# Designing a binder for a PemK family protein

The target is a PemK family protein from Candidatus Wolfebacteria; relatives of this protein are best known as toxins in bacterial toxin–antitoxin systems. The binder is a small protein of 66 residues in which strands and one long helix face the target. Every structure and every outcome here is computed, and nothing has been measured at the bench.

Target sequence: MKKGDIVLVSFPFTDFDNSKLRPAVVLISENNYGDVCLCFITSKIINGKDSIIINKNDNNFQKTGLKVDSTIRVGKIATLEKKIIVGKIGSISITHMKVLNKILREIFYL

Starting binder sequence: MKREFYFRFTFIYPKPDGKLEQRTVERKIYAEADEILKELLEIFREAREKYGPLYSVEVELLRRKR

Folding the sequences together gives this model.
Amino acid sequence: MKKGDIVLVSFPFTDFDNSKLRPAVVLISENNYGDVCLCFITSKIINGKDSIIINKNDNNFQKTGLKVDSTIRVGKIATLEKKIIVGKIGSISITHMKVLNKILREIFYL
Amino acid sequence: MKREFYFRFTFIYPKPDGKLEQRTVERKIYAEADEILKELLEIFREAREKYGPLYSVEVELLRRKR
């Protein structure tokens, strides 16, 4: 599990979705304790400076494991244990990784 | 170069009845900008050790200082 991986997180209290699964992009994985920091993906299309839109028509969309147009909400960060991660479904493209890194630098003034 | 970050942390805990509870705190963090994600993981680990099981911590950056 590494930065840029797209994973499914099991959340038992998501509303009416029986899957209770939320996709997210891994930002950092701590090997010593099995903890992960990630940002969430939504199927809503959100134009914002802290957002990355993934179009299903993108050349590398198939590598993401996603099914619909989606938005990476880079500013919607969470920390959690790996045990609530169901599995990896894909990864973001090199192009989206560059945008992710730019947004992280802007958020944290790197 | 270390900077001061103000975060809102939302801690999500399991209750004995199986339902989840949220508690929100605002906390000041002084850290290197390129180490801030590691610091967030350390805060999560410390909270689990001090307060018991956590499901997750949601993190919102409120402001930054130079």

The starting design meets a mixed surface. Target F108, I28 and L80 are greasy, target D35 and E81 carry negative charge, and the target's strands offer backbone groups for hydrogen bonds. In each round, a few replacements are made together on the reference, which is the best design so far. A set that is predicted to do better becomes the new reference; any other set is dropped.

## The helix centre and the binder's third strand

Problem: In round 1, the middle of helix 1 faces a largely greasy pocket, while S56 on strand 3 sits near target F11 and L80. Can the pocket spare some bulk if the strand gains some? The replacements are L41A and S56M.

Solution: Predicted binding is reduced, and the reference stays as it is. L41 rests against target I28, D35, V36, C37 and T79; A41 only grazes D35 and T79. M56 does gain contact with target F11, F40 and L80. The likely reason is that alanine is too small to fill the space leucine leaves, though the pair is not separated here.

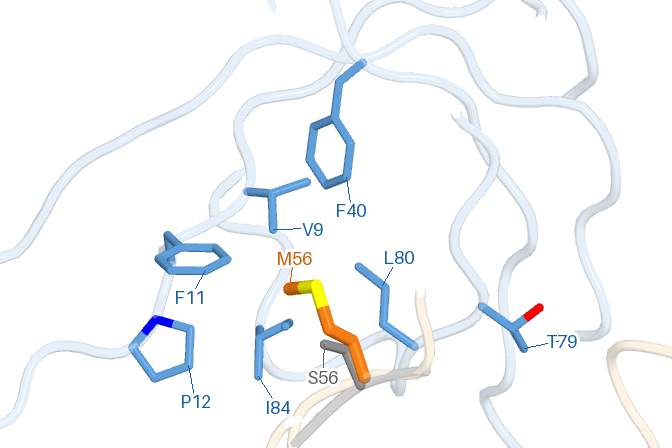
Close-up of S56M near target F11, F40 and L80, with the old side chain gray, the new one orange and the target's residues blue. The close-ups each come from a single predicted structure, whose polar contacts are dashed; the description keeps to bonds found in a majority of the models.

Problem: Target D35 and E81 place two negative charges side by side. In round 2, does it matter which positive side chain answers them? The replacements are R48K on the helix and V57I on strand 3.

Solution: The modelled interface improves, and both replacements are carried forward. K48 keeps the salt bridges that R48 makes with target D35 and E81, and I57 keeps the backbone hydrogen bonds that V57 shares with target T79. Since the contacts are the same before and after, they do not explain the gain.

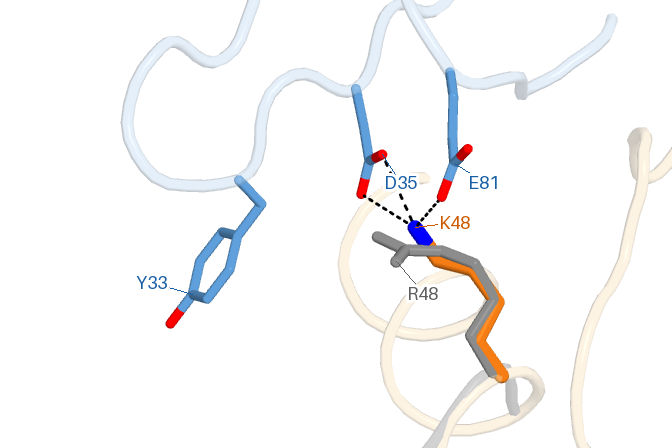
Close-up of R48K beside target Y33, D35 and E81.

Problem: Round 3 returns to S56, which faces target L80, and pairs it with R3, a charged residue lying against the ring of target Y109. Would greasier side chains suit both places? The replacements are R3L and S56M.

Solution: This set is predicted to strengthen binding, and it joins the reference. M56 reaches target F11 and F40 as well as L80, a plausible benefit of swapping a small polar side chain for a longer greasy one. L3 still touches target Y109 but gives up R3's hydrogen bond to that residue's backbone, while R64 now contacts Y109 and bonds to it. S56M also appears in round 1, so the drop there more likely comes from L41A.

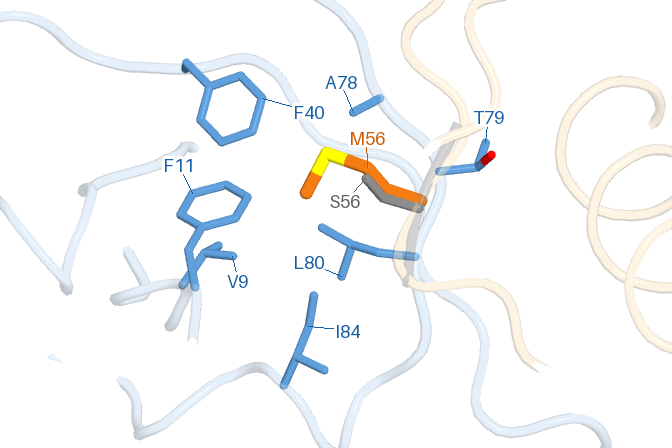
Close-up of S56M with target F11, F40 and L80.

## The outer strands and the start of the helix

Problem: A strand edge can offer both grease and hydrogen bonds. In round 4, where does a hydroxyl belong? The replacements are F5Y, which adds one, Y55F, which removes one, and V59S, which trades a greasy side chain for a small polar one.

Solution: The predicted effect is positive, and all three are kept. Y5 stays against target F108 and adds a hydrogen bond to its backbone, which may be part of the gain. F55 keeps target P12 but loses I84. S59 no longer packs against target I77, yet its backbone hydrogen bonds there remain. The round does not show which replacement matters most.

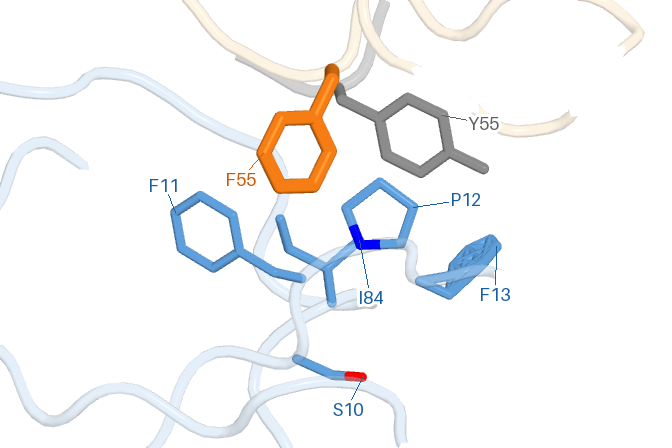
Close-up of Y55F near target S10, F11, P12, F13 and I84.

Problem: Target I28 is greasy, yet the binder's K38 lies against it with a charged side chain. In round 5, would an aromatic ring do more? The replacements are K38Y, D34E and R27K.

Solution: Predicted binding is unchanged, so the reference stays. Y38 touches target I28 just as K38 does, E34 grazes target L110 as D34 does, and position 27 has no lasting contact with the target either way. The near-identical contacts fit the flat result.

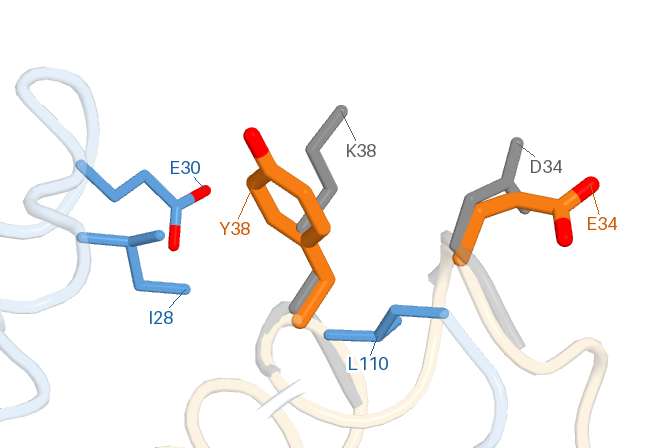
Close-up of K38Y and D34E with target I28, E30 and L110.

Problem: Some residues sit beside the interface rather than in it. Can changing them matter at all? Round 6 tries F11R and Y13F on the binder's strand 1, with D34E on the helix.

Solution: Predicted binding is improved, and the three replacements enter the reference. None of them gains a lasting target contact of its own. Nearby, though, the binder's P14 now meets target F13, G18 pairs backbone to backbone with target T14, and K19 lies against target D15. These new contacts may account for the gain, but nothing shows which replacement brings them. D34E also sits in the unchanged set of round 5.

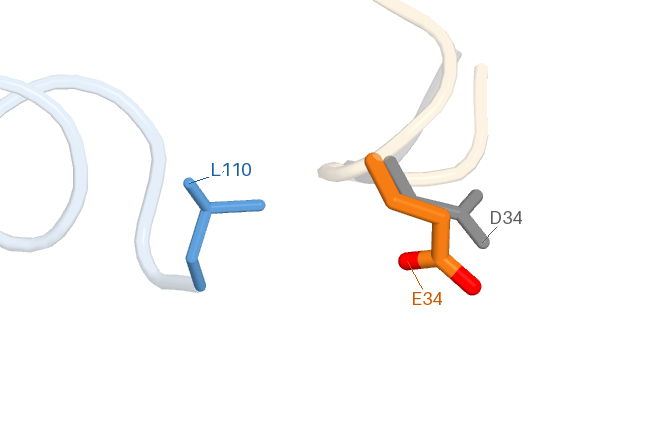
Close-up of D34E beside target L110.

Problem: In round 7, E58 lies near target I77 and A78, where a greasy side chain looks tempting. What if the same set also trims polar groups elsewhere? The replacements are E58M, Y5F and R64N.

Solution: The modelled interface deteriorates sharply, and the reference is kept. M58 picks up target F40, K76 and A78. Against that, F5 loses the hydrogen bond to the backbone of target F108, and N64 loses those that R64 makes to the backbones of E106 and I107. Lost polar contacts are the likelier cause, since the new grease does not make up for them.

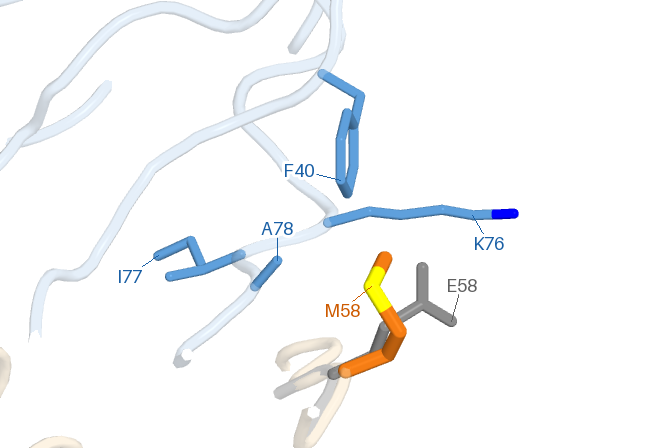
Close-up of E58M near target F40, K76, I77 and A78.

## The helix face over the target's strands

Problem: Can a larger, more polar side chain at position 41 make up for a lost charge at 48? Round 8 tries L41Y, K48N and F55Y.

Solution: The set is predicted to weaken binding and is dropped. Y41 gains hydrogen bonds to the backbones of target I28, S29 and C37, and Y55 gains one to S10. N48, however, has no lasting target contact, whereas K48 forms salt bridges with D35 and E81. Asparagine carries no charge, which probably costs more than the new hydrogen bonds return.

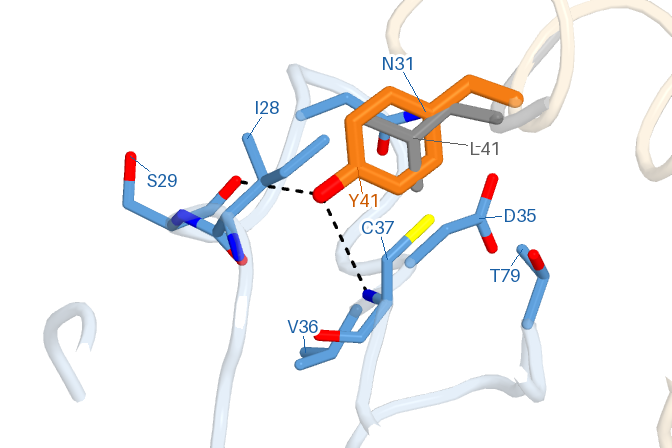
Close-up of L41Y with target I28, D35, V36, C37 and T79.

Problem: If a strand position bonds through its backbone, does its side chain matter? Round 9 tests this with I57G, alongside E34P and K38R on the helix.

Solution: Predicted binding is reduced, and the reference holds. G57 keeps the backbone hydrogen bonds with target T79, P34 still grazes L110 and R38 still touches I28. Elsewhere, A33 loses target L110 and L37 loses L27. The contacts at the replaced positions do not explain the drop; the missing side chain at 57 is one possible cause.

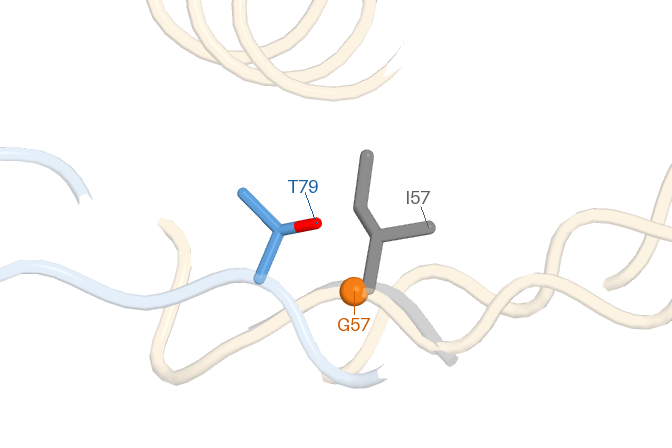
Close-up of I57G beside target T79.

Problem: The helix covers target T79 and L80 with a ring and reaches Y33 with a long charged side chain. In round 10, can two small polar residues do the same work? The replacements are F44T and R45T.

Solution: The predicted effect is negative, and neither is kept. F44 lies against target D35, T79, L80 and E81; T44 keeps only T79, with a hydrogen bond to it. T45 merely grazes Y33 and D35. Threonine is probably too small to cover this surface.

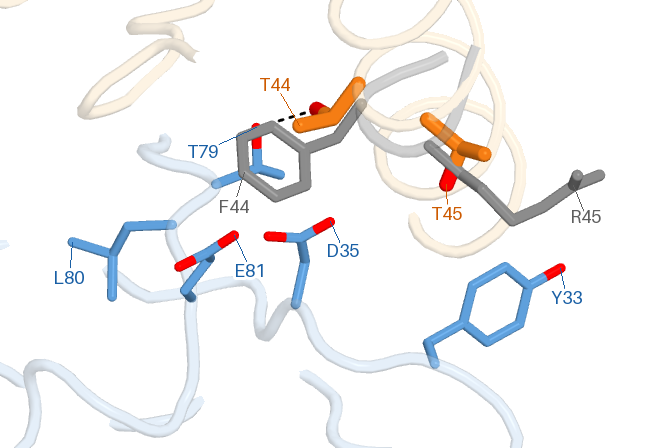
Close-up of F44T and R45T with target Y33, D35, T79, L80 and E81.

Problem: In round 11, what happens when a ring stays a ring, but charges change at both ends of the interface? The replacements are F44Y, A33R and R64E.

Solution: The modelled interface deteriorates, and the reference stays. Y44 keeps every contact of F44, and R33 still meets target L110. E64, by contrast, loses R64's hydrogen bonds to the backbones of target E106 and I107 and its contact with Y109. The reversed charge at 64 is the likeliest cause, in line with round 7, where R64N also sits in a weakened set.

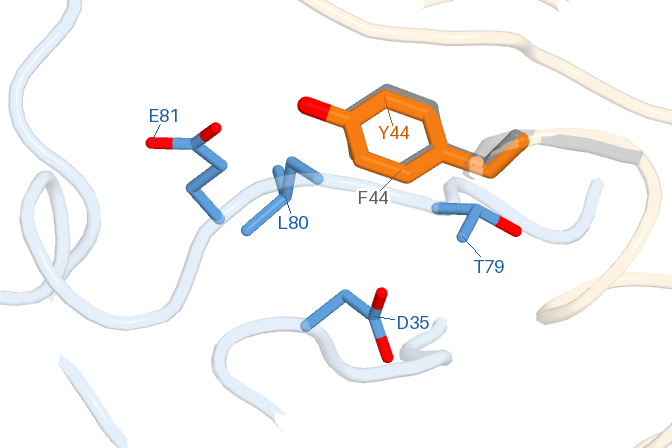
Close-up of F44Y with target D35, T79, L80 and E81.

Problem: How much freedom is there at the rim? Round 12 tries D17Y near target T14, K38Y near I28, and R45K near Y33.

Solution: Predicted binding holds level, so nothing is carried forward. Y38 adds target E30 to its contact with I28, K45 loses Y33, and Y17 grazes T14 as D17 does. The small gain and small loss may simply cancel.

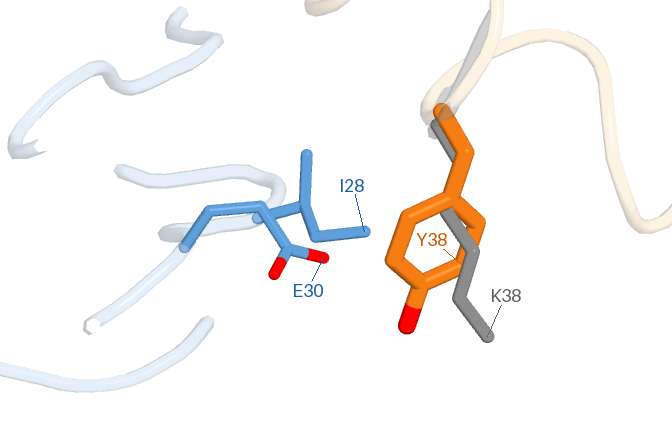
Close-up of K38Y near target I28 and E30.

## The hairpin, the strand pocket and the helix core

Problem: Target F11, P12, F13 and I84 form a greasy pocket around position 55. Does it welcome a hydroxyl? Round 13 tries F55Y with K19M and E58D.

Solution: This set is predicted to weaken binding, and the reference remains. F55 touches all four pocket residues, while Y55 keeps only P12. M19 loses K19's contact with target D15, and D58 gains a salt bridge with K76. The more polar ring probably suits the pocket less well, as round 8 also hints, but both tests include other replacements.

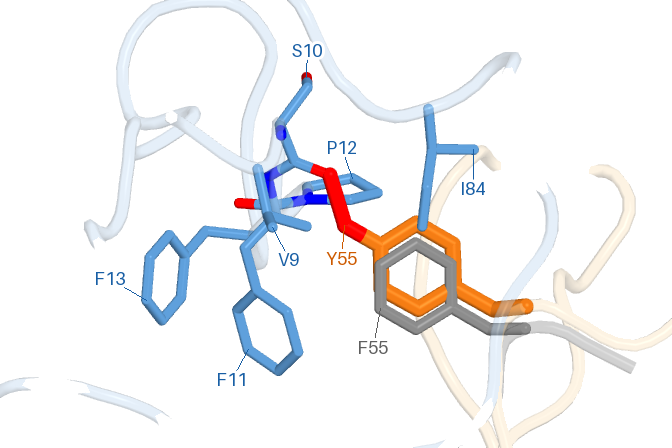
Close-up of F55Y with target F11, P12, F13 and I84.

Problem: In round 14, can residues without target contacts be made more polar or swapped for a similar charge at no cost? The replacements are I12S and R27K.

Solution: Predicted binding is unchanged, and the reference stays. Neither position touches the target before or after. Nearby, P14 and G18 lose their contacts with target F13 and T14, while K19 gains a salt bridge with D15. These hairpin contacts evidently shift without a clear predicted cost.

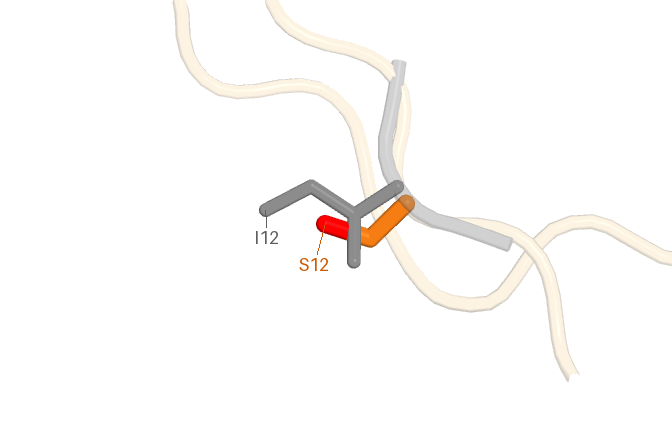
Close-up of I12S, where no target residue is close enough to be drawn.

Problem: Target F108 is a large aromatic residue, and the binder's I36 lies against it. In round 15, would ring against ring be better? The replacements are I36Y and E58D.

Solution: Predicted binding is greatly reduced, and the set is dropped. Y36 still touches target F108, and D58 gains a salt bridge with K76, so the direct contacts do not explain so large a fall. Tyrosine's extra size and polarity in a greasy site may be the reason.

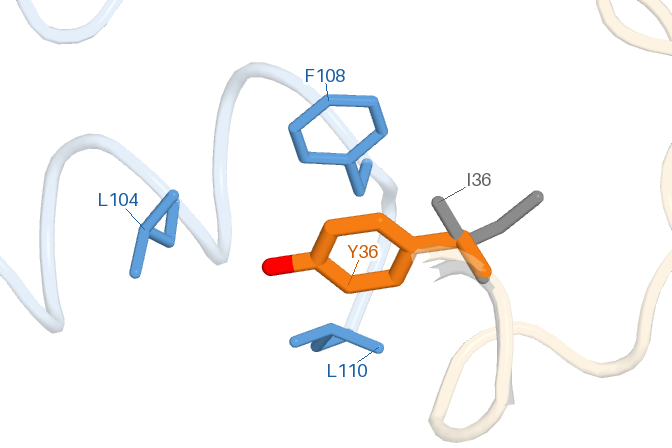
Close-up of I36Y near target L104, F108 and L110.

Problem: Round 16 asks again how much the pocket beneath position 41 depends on bulk, this time with a quiet partner. The replacements are L41A and A31S.

Solution: The predicted effect is negative, and the reference is unchanged. L41 lies against target I28, D35, V36 and C37, while A41 only grazes its neighbours. Position 31 has no lasting target contact in either form, so the lost bulk at 41 is the likelier cause, as in round 1.

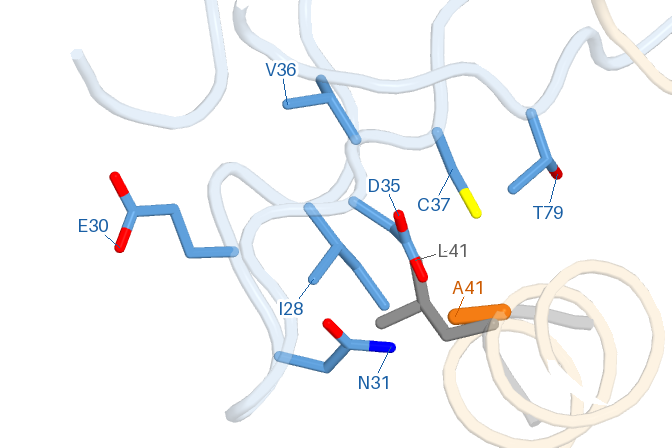
Close-up of L41A with target I28, D35, V36 and C37.

## The finished interface

The best design overall is the reference set in round 6. It differs from the start by R3L, F5Y, F11R, Y13F, D34E, R48K, Y55F, S56M, V57I and V59S. Its predicted gain over the start is large, and its modelled interface is confident.

Final binder sequence: MKLEYYFRFTRIFPKPDGKLEQRTVERKIYAEAEEILKELLEIFREAKEKYGPLFMIESELLRRKR

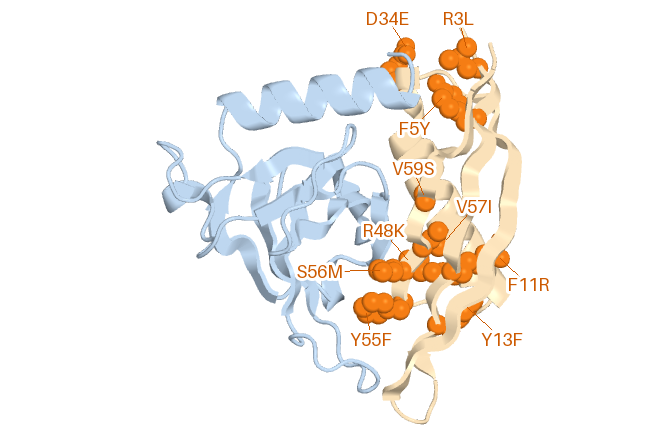
The whole final complex, with the target pale blue, the binder pale orange and the side chains that differ from the start shown as orange spheres.

What does this target want from a binder? On the helix, the predictions favor a greasy side chain of leucine's size at 41, over target I28, V36 and C37; both alanine and tyrosine there belong to weakened sets. They favor isoleucine over tyrosine at 36, against target F108, and a ring at 44, over T79 and L80. Position 48 calls for a positive charge facing target D35 and E81: lysine serves well, and uncharged asparagine appears in a weakened set.

On the strands, the predictions favor phenylalanine at 55 and methionine at 56, both in greasy surroundings, and tyrosine at 5, where it can bond to the backbone of F108. Arginine at 64 looks valuable for its hydrogen bonds to the target's backbone, since both asparagine and glutamate go with losses. Positions 57 and 59 pair through their backbones, but glycine at 57 is still best avoided.

Positions 12, 27 and 38 tolerate change in the sets tried. Position 58 is less clear: methionine and aspartate there appear only in weakened sets, always with other replacements. Most of these lessons come from combined changes, so they are leanings rather than rules. The broadest one is that new contacts alone do not predict a gain when bulk, charge or a backbone hydrogen bond is lost elsewhere.